# Substitutions in an antibody Fv against a YCII-related domain-containing protein

The target, a YCII-related domain-containing protein from the Terrabacteria group: MKYLFLLYGTPLDEQSAEEQRETYTAYKAANEALAKAGVLIDCAPLQPVSASTTVQVRDGETLLTDGPAAEIKEHFGGYTLVECADLDEALRWAALMPAANGGSVEVRPLVPVEVPA

The starting Fv, numbered sequentially along its heavy (H:) and light (L:) chains: VH: DVQLQESGPSLVKPSQTLSLTCSVTGDSITSYAWSWIRKFPGNRLEYMGYVNIFGDAYYNPSLKSRISITRDTSKNQYYLDLNSVTTEDTATYYCANDYLDYWGQGTLVTVSA VL: DIVLTQSPATLSVTPGNSVSLSCRASQSVDNRLHWYQQKSHESPRLLIKAASTRASGIPSRFSGSGSGTDFTLSINSVETEDFGMYFCQQSKSKNVTFGGGTKLEIK

The two are predicted to dock like this:
Amino acid sequence: MKYLFLLYGTPLDEQSAEEQRETYTAYKAANEALAKAGVLIDCAPLQPVSASTTVQVRDGETLLTDGPAAEIKEHFGGYTLVECADLDEALRWAALMPAANGGSVEVRPLVPVEVPA
Amino acid sequence: DVQLQESGPSLVKPSQTLSLTCSVTGDSITSYAWSWIRKFPGNRLEYMGYVNIFGDAYYNPSLKSRISITRDTSKNQYYLDLNSVTTEDTATYYCANDYLDYWGQGTLVTVSA
Amino acid sequence: DIVLTQSPATLSVTPGNSVSLSCRASQSVDNRLHWYQQKSHESPRLLIKAASTRASGIPSRFSGSGSGTDFTLSINSVETEDFGMYFCQQSKSKNVTFGGGTKLEIK
Repeated sequence: MKYLFLLYGTPLDEQSAEEQRETYTAYKAANEALAKAGVLIDCAPLQPVSASTTVQVRDGETLLTDGPAAEIKEHFGGYTLVECADLDEALRWAALMPAANGGSVEVRPLVPVEVPA
Repeated sequence: DVQLQESGPSLVKPSQTLSLTCSVTGDSITSYAWSWIRKFPGNRLEYMGYVNIFGDAYYNPSLKSRISITRDTSKNQYYLDLNSVTTEDTATYYCANDYLDYWGQGTLVTVSA
Repeated sequence: DIVLTQSPATLSVTPGNSVSLSCRASQSVDNRLHWYQQKSHESPRLLIKAASTRASGIPSRFSGSGSGTDFTLSINSVETEDFGMYFCQQSKSKNVTFGGGTKLEIK
């Protein structure tokens, strides 16, 4: 079963150089553990919300707005995608993510979907 | 071991730009974040800012309008540019890593007419 | 900014005696408080990281204690090579700051 981890934490521009190195090192270690266990499918950090653009189409007109589609109380900083046996296992892996200690990890199971060729 | 060495002019005239280079040996500059610190006459230390492993720079707010920190990964060097200097910018300038456990030897820069 | 206040400004000691240097932060820095030694014509040298962990190669006569706002660097049996400036530094905030320093000099 596939589970998406939505990683919410402190923005990089609010961290010292020391803190940024600690954050990077902790994520590297967590992702290596997931990979060694064979559960890691994919992961990536995201650029800051200031780099985002929202696209909408209304009455055939494309509308572009700088920034995210929704207000987010915490900084959404990246994702991790895992495949494991069940939700209980997914939650054990999520608790190892650095975001779980200083922020939050939202665990969302994926719906199996056939992607058109 | 990581080693750092500052280089640049020892004398800069007021209103000019102070430009310094830090040469890094013993590891790749992309492995760490890299800092600039200065020490004024009278032993006051000021953290100036850093460039992170992605090449993004972060600055002390007191210097934000005047400072630029950049890097060149092909030369394994990073740089300090401080614009519009005054005699109050006279200090010893140090490059250092993110944990501030590796420092260059420092270079005295005097701002004088 | 987080202000670090070091006391005393100058500390005179006879070699062989022990001393304590104080650093007080204007707000909690948790354990993100570090100690440096700087001798004349040298770069700062990290002594203690994270309030109490000695850096590599630092003699056991140096120790650090404290958390939050009040921190102490202790030097047991001061040696002649220990004279110089001592600075504390915090990395709790993104704007890193240093204390004003304590000069350790021979009595």

Every structure and effect here is computed, with no laboratory measurement behind it.

## H:I53F

Problem: H:Ile53 in CDR-H2 rests against Tyr24 of a target helix. How does predicted binding shift, if at all, with H:I53F?

Solution: It shifts upward, and this candidate becomes the template. The phenylalanine keeps Tyr24 and reaches target Gln20 and Arg21, while H:Phe54 gains target Pro45. A broad ring probably covers the helix better.

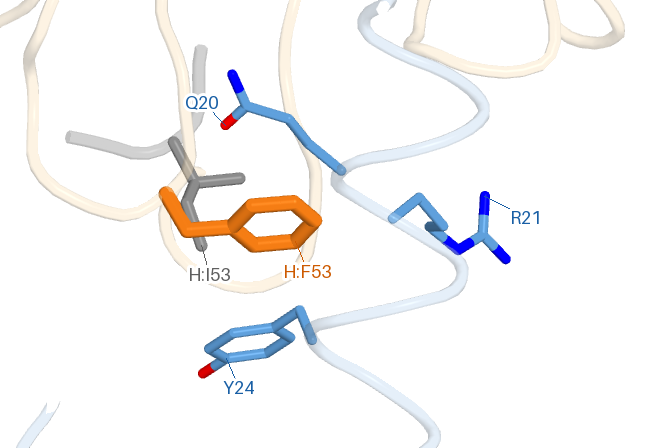
H:I53F near target Gln20, Arg21 and Tyr24, with the old side chain gray, the new one orange and target residues blue. Throughout, dashed lines are the polar contacts of just the one model drawn; the text counts only contacts that most of the models share.

## H:Y58F

Problem: H:Tyr58 in CDR-H2 lies against target Leu12 and Asp13. Is modelled binding tighter or looser after H:Y58F?

Solution: Looser, so the template stays. The ring makes no lasting contact, and H:Tyr50 and H:Phe54 lose some packing. The missing hydroxyl may help seat the loop, though it formed no evident hydrogen bond to the target.

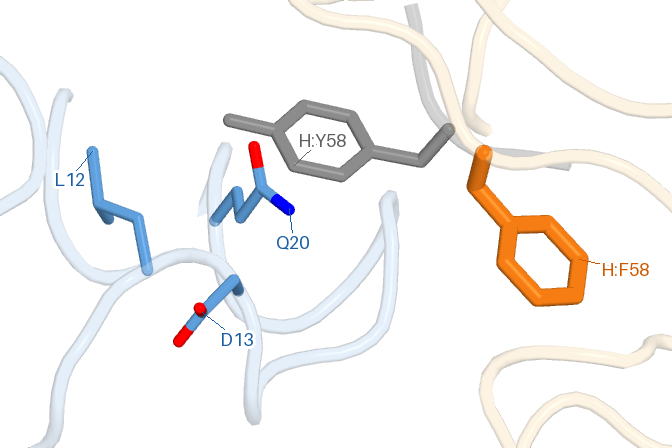
H:Y58F with target Leu12, Asp13 and Gln20.

## H:F53H/H:Y58L/H:D98N

Problem: H:Phe53 covers target Gln20, Arg21 and Tyr24, and H:Tyr58 meets Leu12 and Asp13. H:Asp98 in CDR-H3 touches target Ala17 and forms a salt bridge with Arg21. Does changing all three affect predicted binding?

Solution: It seems to: binding weakens greatly, and no reliable complex emerges. Losing the charge pair could matter, but the substitutions cannot be separated.

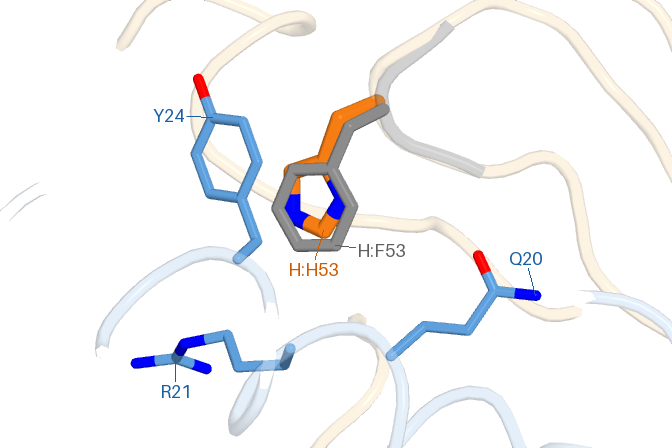
H:F53H laid onto the template's pose, with target Gln20, Arg21 and Tyr24.

## H:F53L

Problem: H:Phe53 spans target Gln20, Arg21 and Tyr24. Is the binder predicted to become less sticky with H:F53L?

Solution: Yes, much less. Leucine retains only Tyr24, suggesting that hydrophobicity cannot replace the ring's reach. The starting isoleucine had the same contact, so this does not fully explain the size of the drop.

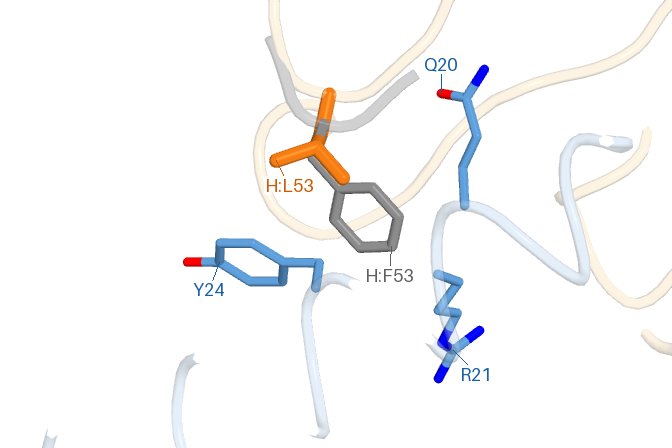
H:F53L with target Gln20, Arg21 and Tyr24.

## H:Y50I/L:R32Q/L:S91R

Problem: H:Tyr50 in CDR-H2 packs along target Ser16, Ala17 and Gln20, hydrogen-bonding to Gln20 and the Gln15 backbone. L:Arg32 in CDR-L1 pairs with target Glu18 and Glu22, and L:Ser91 in CDR-L3 hydrogen-bonds to Glu18. How does predicted binding shift when all are replaced?

Solution: Sharply downward, leaving the binder's placement uncertain. Removing so many polar partners together is a plausible cause.

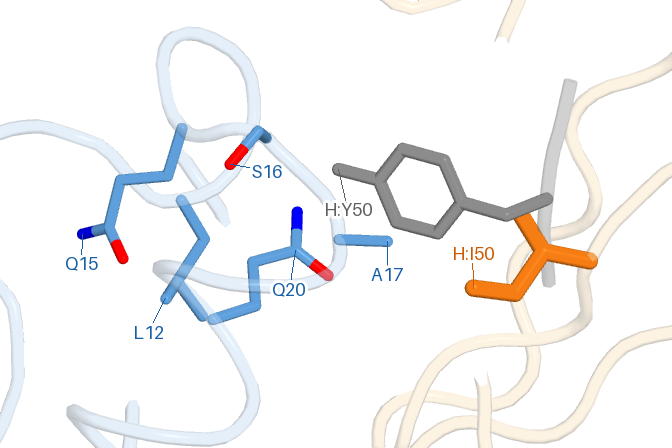
H:Y50I with target Leu12, Gln15, Ser16, Ala17 and Gln20.

## H:Y58Q/H:D98S/L:S93Y

Problem: H:Tyr58 contacts target Leu12 and Asp13, H:Asp98 meets Ala17 and Arg21, and L:Ser93 in CDR-L3 grazes Ser16. Tighter or looser predicted binding after these substitutions?

Solution: Far looser, without a dependable arrangement to inspect. Serine cannot form the salt bridge to Arg21, but the other changes may contribute too.

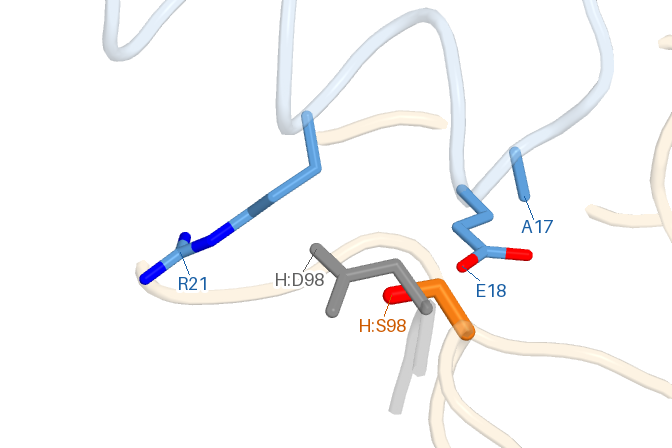
H:D98S with target Ala17, Glu18 and Arg21.

## H:A33V/H:F54I/L:S91G

Problem: H:Ala33 in CDR-H1 brushes target Ala17, H:Phe54 in CDR-H2 contacts Tyr24 and Pro45, and L:Ser91 hydrogen-bonds to Glu18. Does this candidate affect modelled binding?

Solution: It seems to: binding improves, making this the template. H:Val33 meets target Gln20, and H:Ile54 nestles against Leu12, Pro45, Gln47 and Pro48, while L:Gly91 gives up the serine's bond. H:Ser31 and H:Tyr32 now engage target Tyr24, although H:Tyr50 loses Gln15 and Ser16 and H:Phe53 loses Arg21. The interface appears to settle into a better fit, with no single substitution clearly responsible.

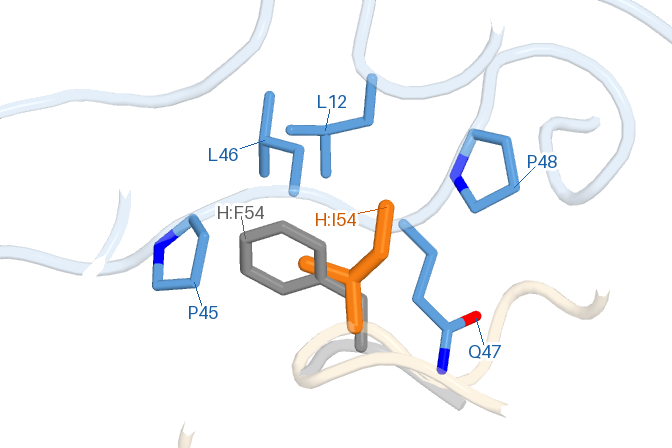
H:F54I, with the old binder laid onto the new pose, near target Leu12, Pro45, Leu46, Gln47 and Pro48.

## H:S31V/H:Y99E/L:G91R

Problem: H:Ser31 in CDR-H1 hydrogen-bonds to target Tyr24. H:Tyr99 in CDR-H3 lies against target Glu18 and Arg21 and hydrogen-bonds to Glu22, while L:Gly91 skims Ser16 and Glu18. Is this candidate predicted to be less sticky?

Solution: Yes, so the template stays. H:Glu99 pairs with Arg21 and L:Arg91 with Glu18, while H:Val31 touches Tyr24 without a hydrogen bond. The new salt bridges apparently fail to repay what is lost.

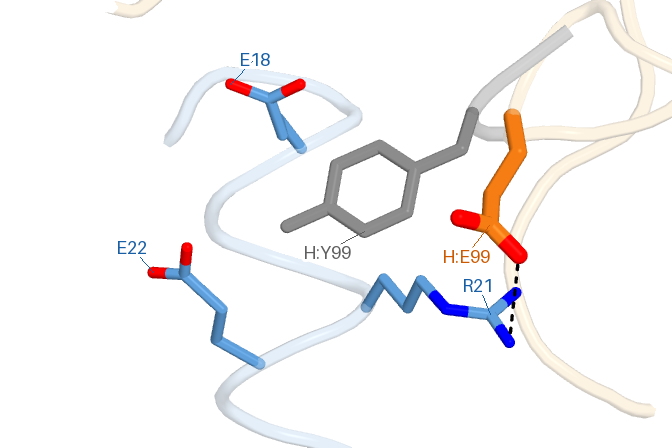
H:Y99E with target Glu18, Arg21 and Glu22.

## L:G91R

Problem: L:Gly91 sits lightly against target Ser16 and Glu18. How does predicted binding shift with L:G91R alone?

Solution: Steeply downward. The arginine pairs with Glu18 but approaches the positive target Arg21, and H:Tyr99 loses Glu18 and Glu22. Crowding and repulsion are likely causes, and H:Glu99 may have softened them in the previous candidate.

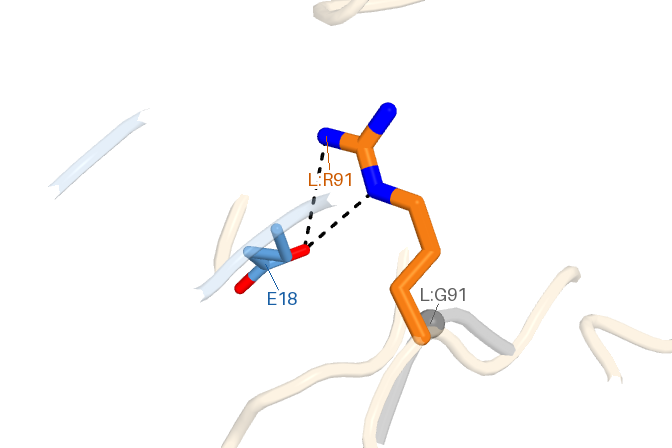
L:G91R with target Glu18.

## H:Y99K

Problem: H:Tyr99 contacts target Glu18, Arg21 and Glu22. Tighter or looser modelled binding after H:Y99K?

Solution: Looser. The lysine pairs with neither glutamate and lies against Arg21, where the like charges probably repel.

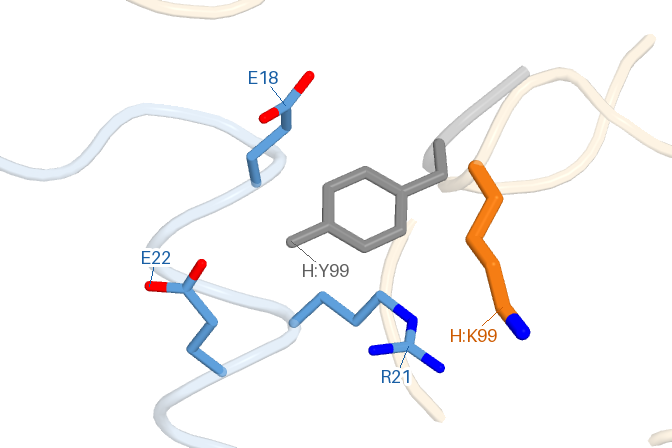
H:Y99K with target Glu18, Arg21 and Glu22.

## H:F53I

Problem: In this template, H:Phe53 touches target Leu12, Gln20 and Tyr24. Does restoring isoleucine affect predicted binding?

Solution: It seems to: binding weakens. Only Tyr24 stays in reach, and H:Ile54 loses target Pro45. The ring's breadth again appears useful.

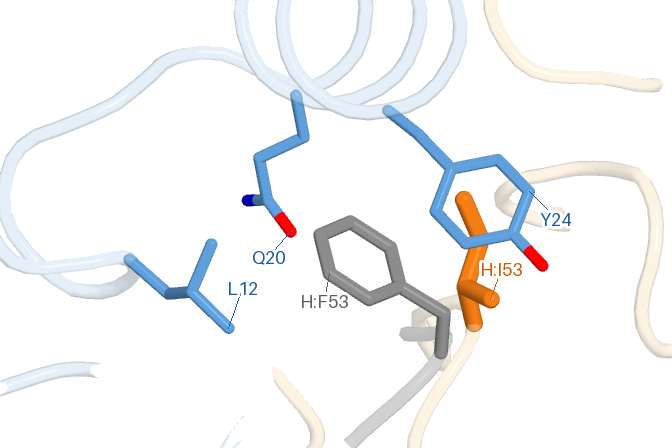
H:F53I with target Leu12, Gln20 and Tyr24.

## H:Y99V

Problem: H:Tyr99 lies across target Glu18 and Arg21 and bonds to Glu22. Is the binder predicted to become less sticky with H:Y99V?

Solution: No, it is about equally sticky, and the template stays. Valine only grazes Glu18 and Arg21. The tyrosine's contacts thus look dispensable, suggesting that lysine's trouble was its charge.

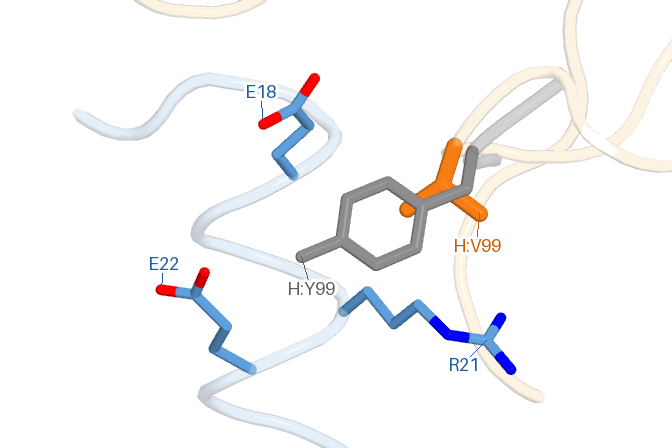
H:Y99V with target Glu18, Arg21 and Glu22.

## L:R32I

Problem: L:Arg32 forms salt bridges with target Glu18 and Glu22. How does modelled binding shift with L:R32I?

Solution: Downward. Isoleucine scarcely reaches Glu18, and H:Tyr99 loses its bond to Glu22. This acidic patch seems to need a long, positive partner.

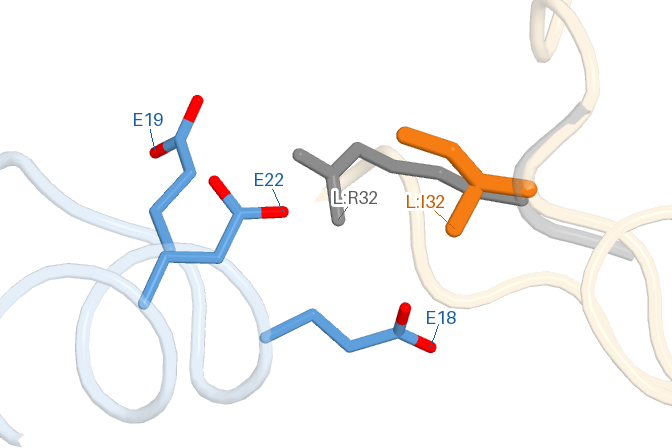
L:R32I with target Glu18, Glu19 and Glu22.

## H:F53M/L:G91N/L:S93Y

Problem: H:Phe53 meets target Leu12, Gln20 and Tyr24. L:Gly91 and L:Ser93 both brush target Ser16, and the glycine also Glu18. Tighter or looser predicted binding after replacing them?

Solution: Much looser, with no trustworthy complex. Either the lost ring or added bulk in CDR-L3 could be responsible.

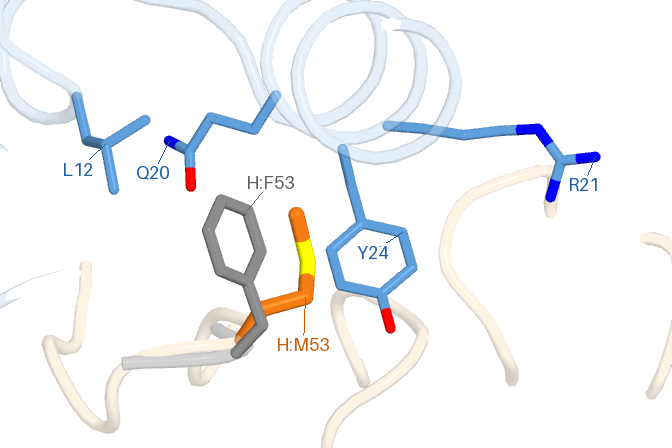
H:F53M laid onto the template's pose, with target Leu12, Gln20, Arg21 and Tyr24.

## H:D56S

Problem: H:Asp56 in CDR-H2 rests on Pro48 in a target loop. Does H:D56S affect predicted binding?

Solution: It seems to: binding improves, and this becomes the template. Serine only skims target Gln47 and Pro48, but the H:Ile54 backbone gains a hydrogen bond to Gln47. A smaller, neutral residue may let the loops meet more comfortably.

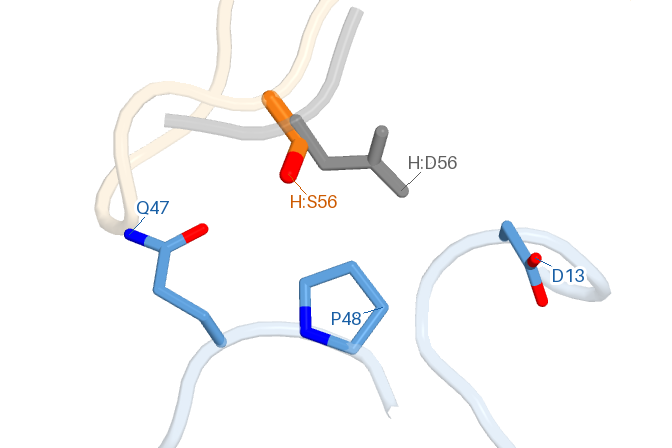
H:D56S with target Asp13, Gln47 and Pro48.

## H:Y32E

Problem: H:Tyr32 in CDR-H1 packs against target Arg21 and Tyr24. Is the binder predicted to become less sticky with H:Y32E?

Solution: Yes, far less. Glutamate finds no stable partner despite the nearby arginine, and H:Ser31 loses its hydrogen bond and H:Val33 its packing. The ring probably holds this loop against the helix.

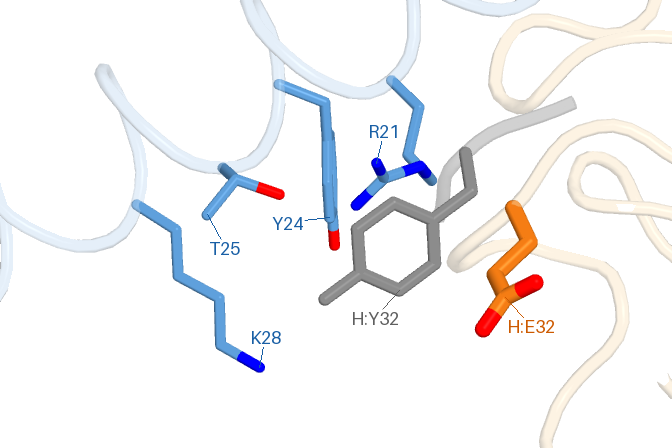
H:Y32E with target Arg21, Tyr24, Thr25 and Lys28.

## H:S31I/H:I54H/H:D98Y

Problem: H:Ser31 bonds to target Tyr24, H:Ile54 engages Leu12, Pro45 and Gln47, and H:Asp98 meets Ala17 and Arg21. How does predicted binding shift with this candidate?

Solution: Far downward, and no convincing pose remains. A hydroxyl, a hydrophobic contact and a charge pair are all altered, so the cause is unresolved.

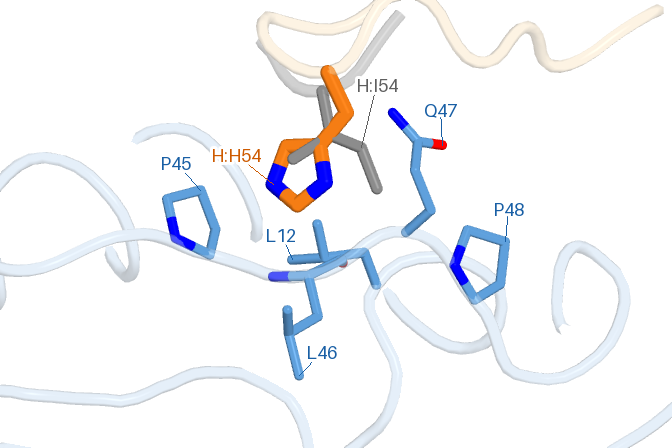
H:I54H laid onto the template's pose, with target Leu12, Pro45, Leu46, Gln47 and Pro48.

## H:V33S

Problem: H:Val33 sits against target Ala17 and Gln20. Tighter or looser modelled binding after H:V33S?

Solution: Looser. Serine hardly reaches Gln20, while H:Asp98 loses Ala17 and H:Tyr99 its bond to target Glu22. Valine's nonpolar branches likely fill this space better.

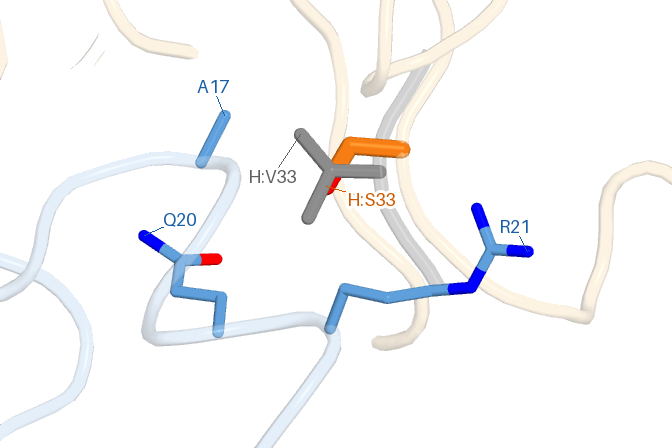
H:V33S with target Ala17, Gln20 and Arg21.

## The final design and what the target favors

The best design carries H:A33V/H:I53F/H:F54I/H:D56S/L:S91G and is predicted to bind far better than the start, with a confidently modelled interface.

Its sequence: VH: DVQLQESGPSLVKPSQTLSLTCSVTGDSITSYVWSWIRKFPGNRLEYMGYVNFIGSAYYNPSLKSRISITRDTSKNQYYLDLNSVTTEDTATYYCANDYLDYWGQGTLVTVSA VL: DIVLTQSPATLSVTPGNSVSLSCRASQSVDNRLHWYQQKSHESPRLLIKAASTRASGIPSRFSGSGSGTDFTLSINSVETEDFGMYFCQQGKSKNVTFGGGTKLEIK

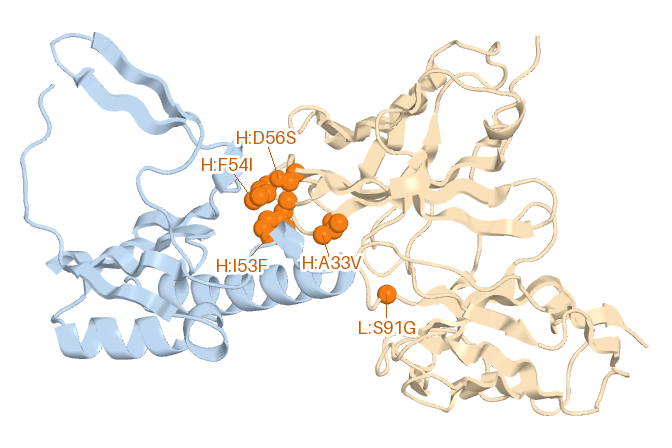
The whole final complex, with the target pale blue, the binder pale orange and side chains that differ from the start as orange spheres.

The predictions favor broad packing on the target helix from Ala17 to Tyr24, using rings at H:Tyr32 and H:Phe53 and a compact nonpolar residue at H:Val33. Beside it, H:Ile54 fits target Leu12, Pro45 and Gln47, though its benefit was never isolated, and small, neutral H:Ser56 is preferred to aspartate.

They also favor positive L:Arg32 opposite target Glu18 and Glu22. H:Asp98, facing target Arg21, looks worth keeping, although it was only changed in combinations. Hydrogen bonds from H:Ser31 to target Tyr24, H:Tyr50 and H:Asn52 to Gln20, L:His34 to Glu18 and L:Lys94 to the Asp13 backbone round out the interface, none tested alone.

H:Tyr99 can give way to valine, but the predictions argue against positive charge there or at L:Gly91, both near target Arg21. They also discourage replacing either key ring or removing the H:Tyr58 hydroxyl. A new salt bridge is no assurance of better predicted binding when it disturbs the surrounding fit.